# Designing a minibinder against a YkgJ family protein

The target is a YkgJ family cysteine cluster protein from Paracoccaceae.

Target sequence: MAEVEIWDEDLCKACGACCDGSLFVQAKLADGEGILPDMEESFARNQRGFALPCPYFCETCTVYDIRPKICRTFGCELLAAVKDGAVPYTQALQAVGRLRTARAALATHLPDAANSVPTAEQRFAAGYRNYPDLAAFQADNAQTIAAIKEMQDATRPFTHGKNSATTM

Starting binder sequence: DELDRRFERRIRELERRIERAQDRLDRVDDELANFPDDGSPESDRAYFRLQRKANEIQREIFSLFLELFEVVEARRRARAQ

Co-folded model of the target and the binder:
Amino acid sequence: MAEVEIWDEDLCKACGACCDGSLFVQAKLADGEGILPDMEESFARNQRGFALPCPYFCETCTVYDIRPKICRTFGCELLAAVKDGAVPYTQALQAVGRLRTARAALATHLPDAANSVPTAEQRFAAGYRNYPDLAAFQADNAQTIAAIKEMQDATRPFTHGKNSATTM
Amino acid sequence: DELDRRFERRIRELERRIERAQDRLDRVDDELANFPDDGSPESDRAYFRLQRKANEIQREIFSLFLELFEVVEARRRARAQ
Repeated sequence: MAEVEIWDEDLCKACGACCDGSLFVQAKLADGEGILPDMEESFARNQRGFALPCPYFCETCTVYDIRPKICRTFGCELLAAVKDGAVPYTQALQAVGRLRTARAALATHLPDAANSVPTAEQRFAAGYRNYPDLAAFQADNAQTIAAIKEMQDATRPFTHGKNSATTM
Repeated sequence: DELDRRFERRIRELERRIERAQDRLDRVDDELANFPDDGSPESDRAYFRLQRKANEIQREIFSLFLELFEVVEARRRARAQ
């Protein structure tokens, strides 16, 4: 049976949720910390970081051994739930797959869905003010709204862990 | 009519809740802008907690927009009767 530390590396290398902009618009940089050559420096939320999606995430992190400090120290709620034994590893993989599918679907409706503040979802939602009424906005944007809702549901395990499927 | 006025009141309430949540997010963004990062693990954990708080508020705002869209659709259907 793999050790928890080994599963940590395997799950997070393949997951990409912290790297692809699904959960965060940028990753923080420590004081004086440099960025890798293809990373884009970012000042979202008035903090120095590098923009997400990370250019080094391609199915896995291709620079795992030299990750910035924040990438080495962060653990999401899904990872915590797997480490606690509250969520089986196979369910964690299903959550990762669902999130990836949801993000891909969202990208077809909201290009540039990550990497800025306000987020693409927030900018989209505020756009209803450009319509004569909300019904017109909804009629034109039904698929986009559905994609955003599914993205929200798919992110819950990463922010709520063991409580994602059932509110206690 | 009275049904339509009920929908309108609900819409205004949702819009006020969205605005208040945006104000809360602005305050968290101010905390992030002034975040005293000293490079320690404790500082990193505090940063992540604050980022998670911002993300939770952003999710709240979007959930309120989804609810608003559903109420608007319900009013549209009621008007079509």

All structures and binding outcomes here are computational predictions, and none has been measured.

## Mutant 1

Problem: In the binder's first helix, Asp29 forms a salt bridge with target Arg45. In its second, Phe62 rests against target Glu121, Ile148 and Gln152. What follows from mutating aspartate 29 to tyrosine and phenylalanine 62 to leucine?

Solution: The mutant ranks far better than the start and becomes the current lead. Tyr29 trades the salt bridge for packing on target Val25 and Val117, while Leu62 keeps the old contacts and adds Gln122. Covering the valines plausibly helps, though either mutation could be responsible.

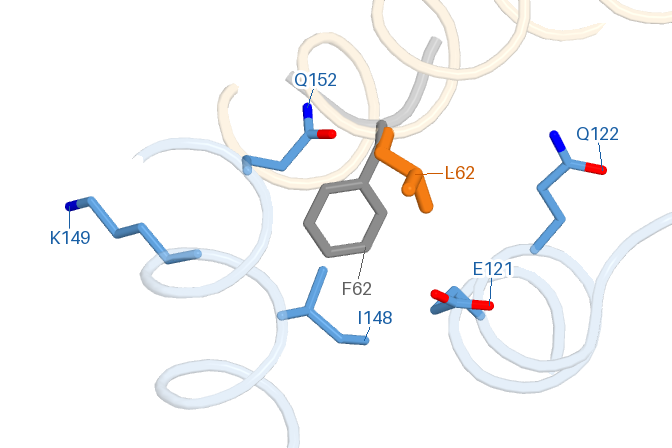
Phenylalanine 62 to leucine, with the old side chain gray, the new one orange, and target residues including Glu121, Gln122, Ile148 and Gln152 blue. Dashes in these pictures mark polar contacts in a single prediction; some don't hold up in repeat predictions, and the text doesn't count them.

## Mutant 2

Problem: Binder Glu15 hydrogen-bonds to target Tyr128, loop residue Phe35 grazes Asn46 and Gln47, and Leu68 lies against Tyr128 and Leu134. How do glutamate 15 to lysine, phenylalanine 35 to tyrosine and leucine 68 to tyrosine fare?

Solution: They rank far worse, and the binder shifts position. Lys15 has no lasting partner, Tyr35 remains peripheral, and Tyr68 keeps only target Leu134. Losing both holds on Tyr128 is a likely cause.

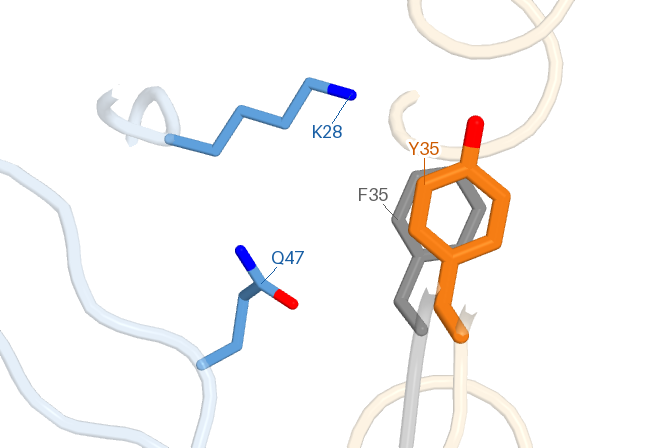
Phenylalanine 35 to tyrosine near target Lys28 and Gln47, with the old binder overlaid on the new pose.

## Mutant 3

Problem: On the binder's second helix, Glu56 has no steady target contact and Ser63 hydrogen-bonds to target Gln152. What comes of glutamate 56 to arginine with serine 63 to glycine?

Solution: The pair ranks better and is carried forward. Arg56 finds no partner either, and Gly63 only brushes target Gln152. The contacts do not explain the gain.

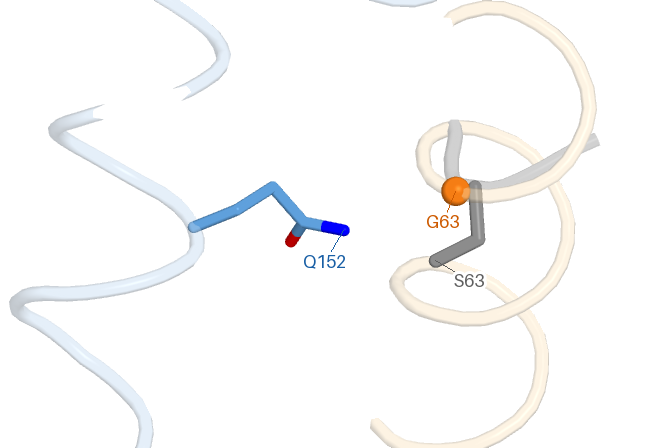
Serine 63 to glycine beside target Gln152.

## Mutant 4

Problem: Binder Tyr29 covers target Val25 and Val117, Phe35 skims Asn46 and Gln47, and Leu62 meets Glu121, Gln122 and Gln152. What happens with tyrosine 29 to alanine, phenylalanine 35 to histidine and leucine 62 to phenylalanine?

Solution: The result ranks far worse. No reliable binding arrangement is predicted, so new contacts cannot be read. Removing both side chains introduced in mutant 1 probably matters, although His35 may contribute.

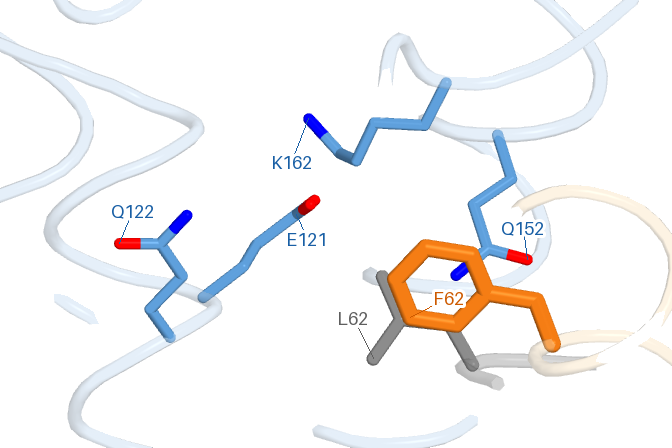
Leucine 62 to phenylalanine, with target Glu121, Gln122, Gln152 and Lys162.

## Mutant 5

Problem: Binder Gln58 lightly touches target Leu23, Thr119 and Gln122, while Val72 sits against Leu134, Ala135 and Gln138. Where do glutamine 58 to histidine and valine 72 to leucine rank?

Solution: Worse than the current lead. His58 packs on target Pro118 and Gln122 and hydrogen-bonds to Glu121 and Gln122. Leu72 keeps Leu134 but exchanges its other partners for Tyr128. Binder Tyr29 also loses target Val117, so the new contacts may come at the expense of fit elsewhere.

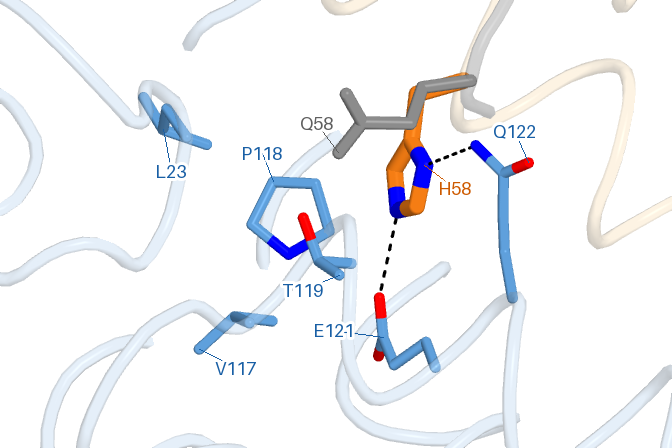
Glutamine 58 to histidine near target Pro118, Glu121 and Gln122.

## Mutant 6

Problem: In the binder's first helix, Ile18 just reaches target Arg129, and Leu32 just reaches Gln47. What is the effect of isoleucine 18 to valine and leucine 32 to valine?

Solution: This mutant ranks far worse. Val18 has no steady target contact, and Val32 packs on target Gln26. Binder Tyr29 leaves target Val117, and binder Ala33 loses a backbone hydrogen bond to target Asn46. The shorter side chains may alter how the helix sits, but the contacts scarcely account for so large a drop.

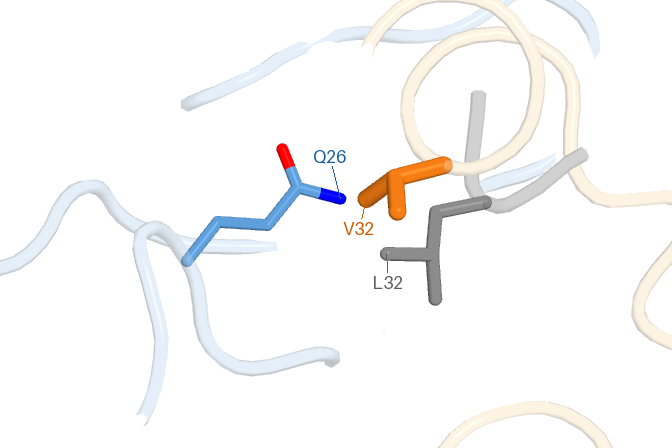
Leucine 32 to valine beside target Gln26.

## Mutant 7

Problem: Along the same helix, binder Gln22 has no steady partner, Leu25 grazes target Gln122, and Asn34 hydrogen-bonds to target Arg45. How do glutamine 22 to glutamate, leucine 25 to phenylalanine and asparagine 34 to aspartate compare with the current lead?

Solution: They rank better, and all three are kept. Glu22 forms a salt bridge with target Arg129, and Asp34 with Arg45, which binder Asp30 now also engages. Phe25 joins Tyr29 on target Val25 and Val117. Fuller cover of this hydrophobic patch and complementary charges could each help.

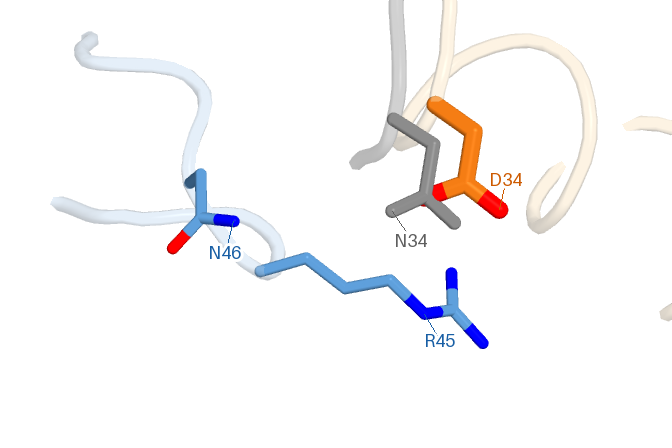
Asparagine 34 to aspartate beside target Arg45 and Asn46.

## Mutant 8

Problem: Binder Asp34 pairs with target Arg45. Binder Gln51, in the second helix, packs on target Phe24 and hydrogen-bonds to the backbone of Val25 and Gln26. What do aspartate 34 to asparagine and glutamine 51 to phenylalanine do?

Solution: Together they rank worse. Asn34 touches target Arg45 without a salt bridge. Phe51 packs on target Phe24 and Phe74 but cannot replace the amide's hydrogen bonds, which may leave that stretch of backbone unsatisfied.

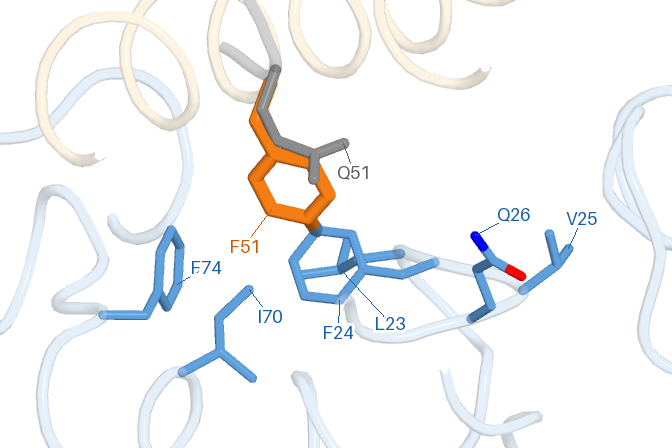
Glutamine 51 to phenylalanine among target Phe24, Val25, Gln26 and Phe74.

## Mutant 9

Problem: Binder Glu22 pairs with target Arg129, and binder Phe25 covers target Val25 and Val117. What results from glutamate 22 to alanine and phenylalanine 25 to histidine?

Solution: The design ranks worse. Ala22 loses the salt bridge. His25 keeps target Val117 and hydrogen-bonds to Gln122, but gives up Val25. A smaller, more polar ring probably suits the valines less well, though its effect cannot be separated from the lost charge.

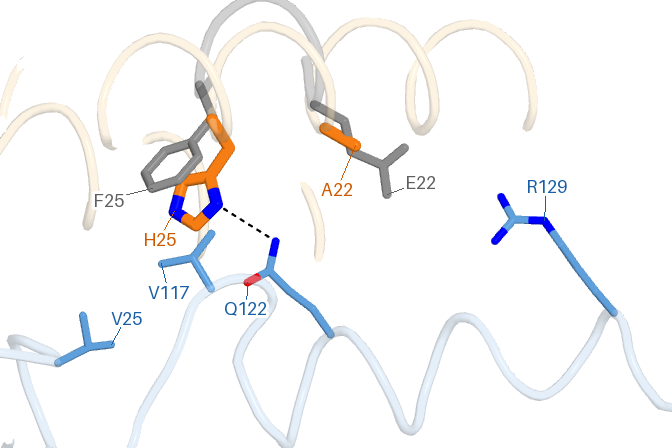
Phenylalanine 25 to histidine and glutamate 22 to alanine, with target Val25, Val117, Gln122 and Arg129.

## Mutant 10

Problem: Binder Leu32 now rests on target Val25 and Gln26, Asp34 pairs with Arg45, and Phe48 lies against Ile70, Thr73 and Phe74. How does the binder respond to leucine 32 to asparagine, aspartate 34 to tyrosine and phenylalanine 48 to leucine?

Solution: It ranks worse. Asn32 merely skims target Arg45, and Tyr34 skims Asn46. Leu48 retains target Ile70 and Phe74 but loses Thr73. Thinner packing at positions 32 and 48 is a plausible cause.

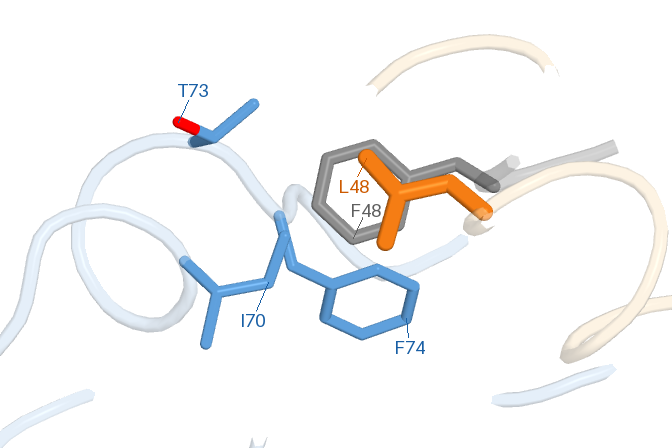
Phenylalanine 48 to leucine against target Ile70, Thr73 and Phe74.

## Mutant 11

Problem: Binder Glu22 pairs with target Arg129, while binder Tyr47 packs on target Lys28 and hydrogen-bonds to Gln26. What about glutamate 22 to aspartate with tyrosine 47 to tryptophan?

Solution: The ranking is about the same, and the current lead stays. The shorter Asp22 loses the salt bridge. Trp47 drops the hydrogen bonds but packs on target Lys28 and Ile70. Either the lost polar contacts matter little or the larger ring compensates.

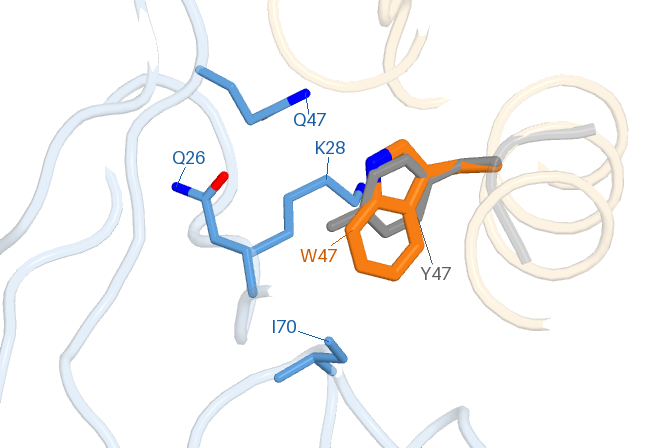
Tyrosine 47 to tryptophan near target Gln26, Lys28 and Ile70.

## Mutant 12

Problem: Binder Asp34 and loop residue Asp37 form salt bridges with target Arg45 and Lys28, respectively. Where do aspartate 34 to threonine and aspartate 37 to glutamate land?

Solution: Roughly level with the current lead, so neither is adopted. Thr34 hardly touches target Arg45. Glu37 keeps the bridge to target Lys28 but approaches the like-charged Asp31. The bridge from position 34 appears dispensable, which points toward the other mutations as the trouble in mutants 8 and 10.

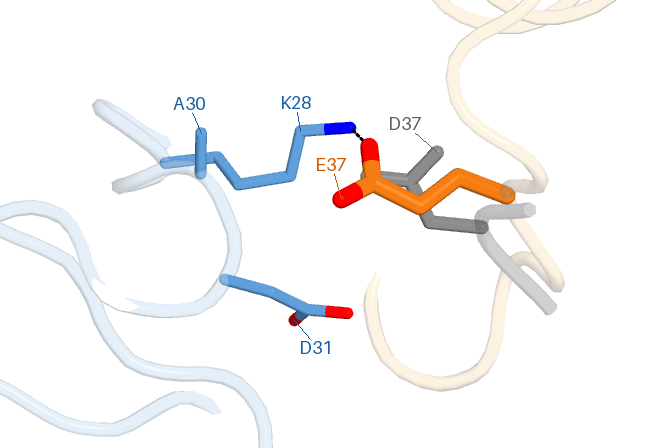
Aspartate 37 to glutamate near target Lys28 and Asp31.

## Mutant 13

Problem: Binder Phe35 brushes target Gln47, and binder Gln51 packs on target Phe24 while bonding to the backbone of Val25 and Gln26. How do phenylalanine 35 to glutamate and glutamine 51 to histidine perform?

Solution: They rank worse. Glu35 gains a backbone hydrogen bond to target Gln47. His51 stays on target Phe24 but, like Phe51, loses the backbone bonds. Glutamine's flexible amide seems to fit here better than either ring, although neither replacement is tested alone.

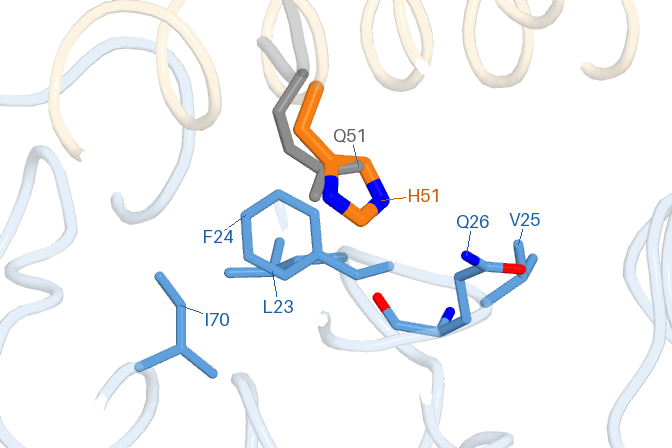
Glutamine 51 to histidine beside target Phe24, Val25 and Gln26.

## Mutant 14

Problem: Binder Arg59 hydrogen-bonds to target Gln152 and packs on it, Thr155 and Thr159. Binder Leu62 meets target Glu121, Ile148 and Gln152, and Phe69 nestles among Ala125, Tyr128, Leu134, Phe137 and Ile145. What follows from arginine 59 to lysine, leucine 62 to alanine and phenylalanine 69 to tyrosine?

Solution: The trio ranks far worse. Lys59 makes only glancing contacts, and Ala62 keeps just target Gln152. Tyr69 hydrogen-bonds to the backbone of target Ala125 and retains Phe137 and Ile145, but loses Tyr128 and Leu134. Reduced packing along the second helix probably explains the drop, with each mutation's share unknown.

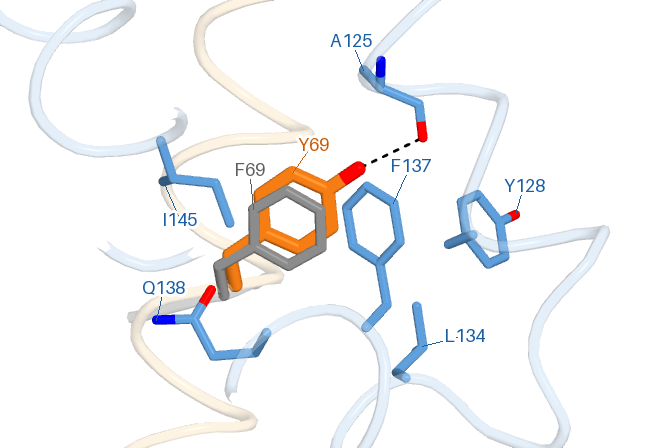
Phenylalanine 69 to tyrosine among target Ala125, Tyr128, Leu134, Phe137 and Ile145.

## Mutant 15

Problem: Binder Asp44 pairs with target Lys69, and Phe48 covers Ile70, Thr73 and Phe74. Binder Arg52 pairs with target Glu77 and bonds to the backbone of Gly75. What comes of aspartate 44 to asparagine, phenylalanine 48 to arginine and arginine 52 to glutamate?

Solution: The mutant ranks worse. Asn44 only grazes target Lys28, and neither Arg48 nor Glu52 holds a steady contact. The mutations remove salt bridges and put a charge where a ring covered hydrophobic surface, and either loss could be costly.

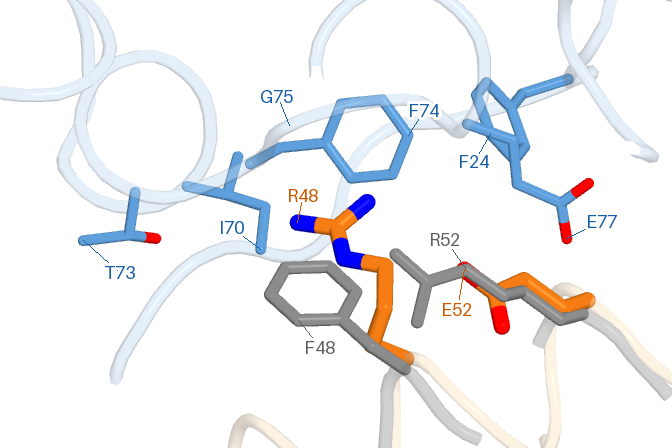
Phenylalanine 48 to arginine and arginine 52 to glutamate, with target Ile70, Thr73, Phe74, Gly75 and Glu77.

## Mutant 16

Problem: Binder Asn55 hydrogen-bonds to the backbone of target Ser22 and packs on Leu23. Binder Leu68 rests on target Tyr128 and Leu134. How do asparagine 55 to phenylalanine and leucine 68 to threonine fare?

Solution: They rank far worse. Phe55 packs on target Leu23, Thr155 and Thr159 but loses the hydrogen bond, while Thr68 has no lasting contact. As in mutant 2, replacing Leu68 costs packing on target Tyr128, a possible shared cause.

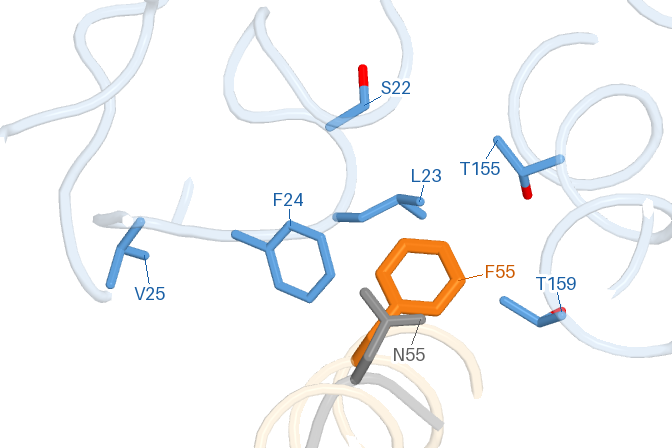
Asparagine 55 to phenylalanine near target Ser22, Leu23, Thr155 and Thr159.

## What the target wants from a binder

The best design is mutant 7, which also carries the mutations of mutants 1 and 3. It ranks far better than the start, with a confidently predicted interface.

Final binder sequence: DELDRRFERRIRELERRIERAEDRFDRVYDELADFPDDGSPESDRAYFRLQRKANRIQREILGLFLELFEVVEARRRARAQ

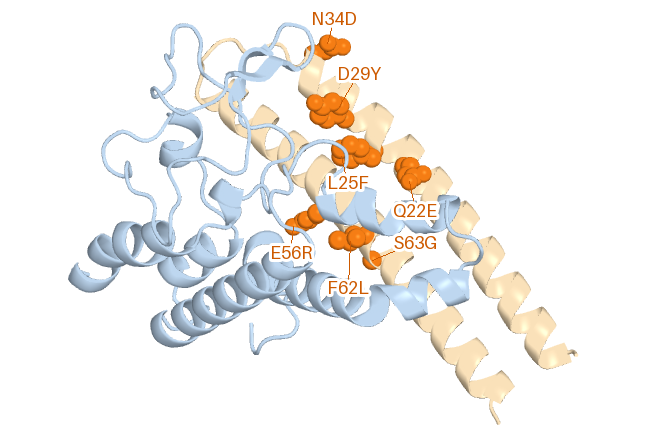
The whole final complex, with the target pale blue, the binder pale orange, and side chains that differ from the start as orange spheres.

Because mutations come in groups, preferences at single positions are inferences. The predictions favor aromatic rings at binder positions 25 and 29 over target Val25 and Val117, with binder Leu32 alongside, and phenylalanine at 48 against target Ile70, Thr73 and Phe74. Further along the second helix, they favor leucine at 62 beside target Ile148, and binder Leu68, Phe69 and Val72 on the hydrophobic surface around target Tyr128 and Leu134.

Among polar residues, they favor binder Gln51 and Asn55 bonding to the target backbone between Ser22 and Gln26, Arg59 at target Gln152, and Glu15 at target Tyr128. Complementary charges from binder Asp44 and Arg52 to target Lys69 and Glu77 also seem worth keeping. The salt bridges from binder positions 22 and 34 look less essential, and position 47 appears to accept tyrosine or tryptophan.

The predictions argue against shrinking the hydrophobic anchors or making them polar, and against replacing the backbone-bonding amides with rings. New contacts are of little use when they displace the packing already in place.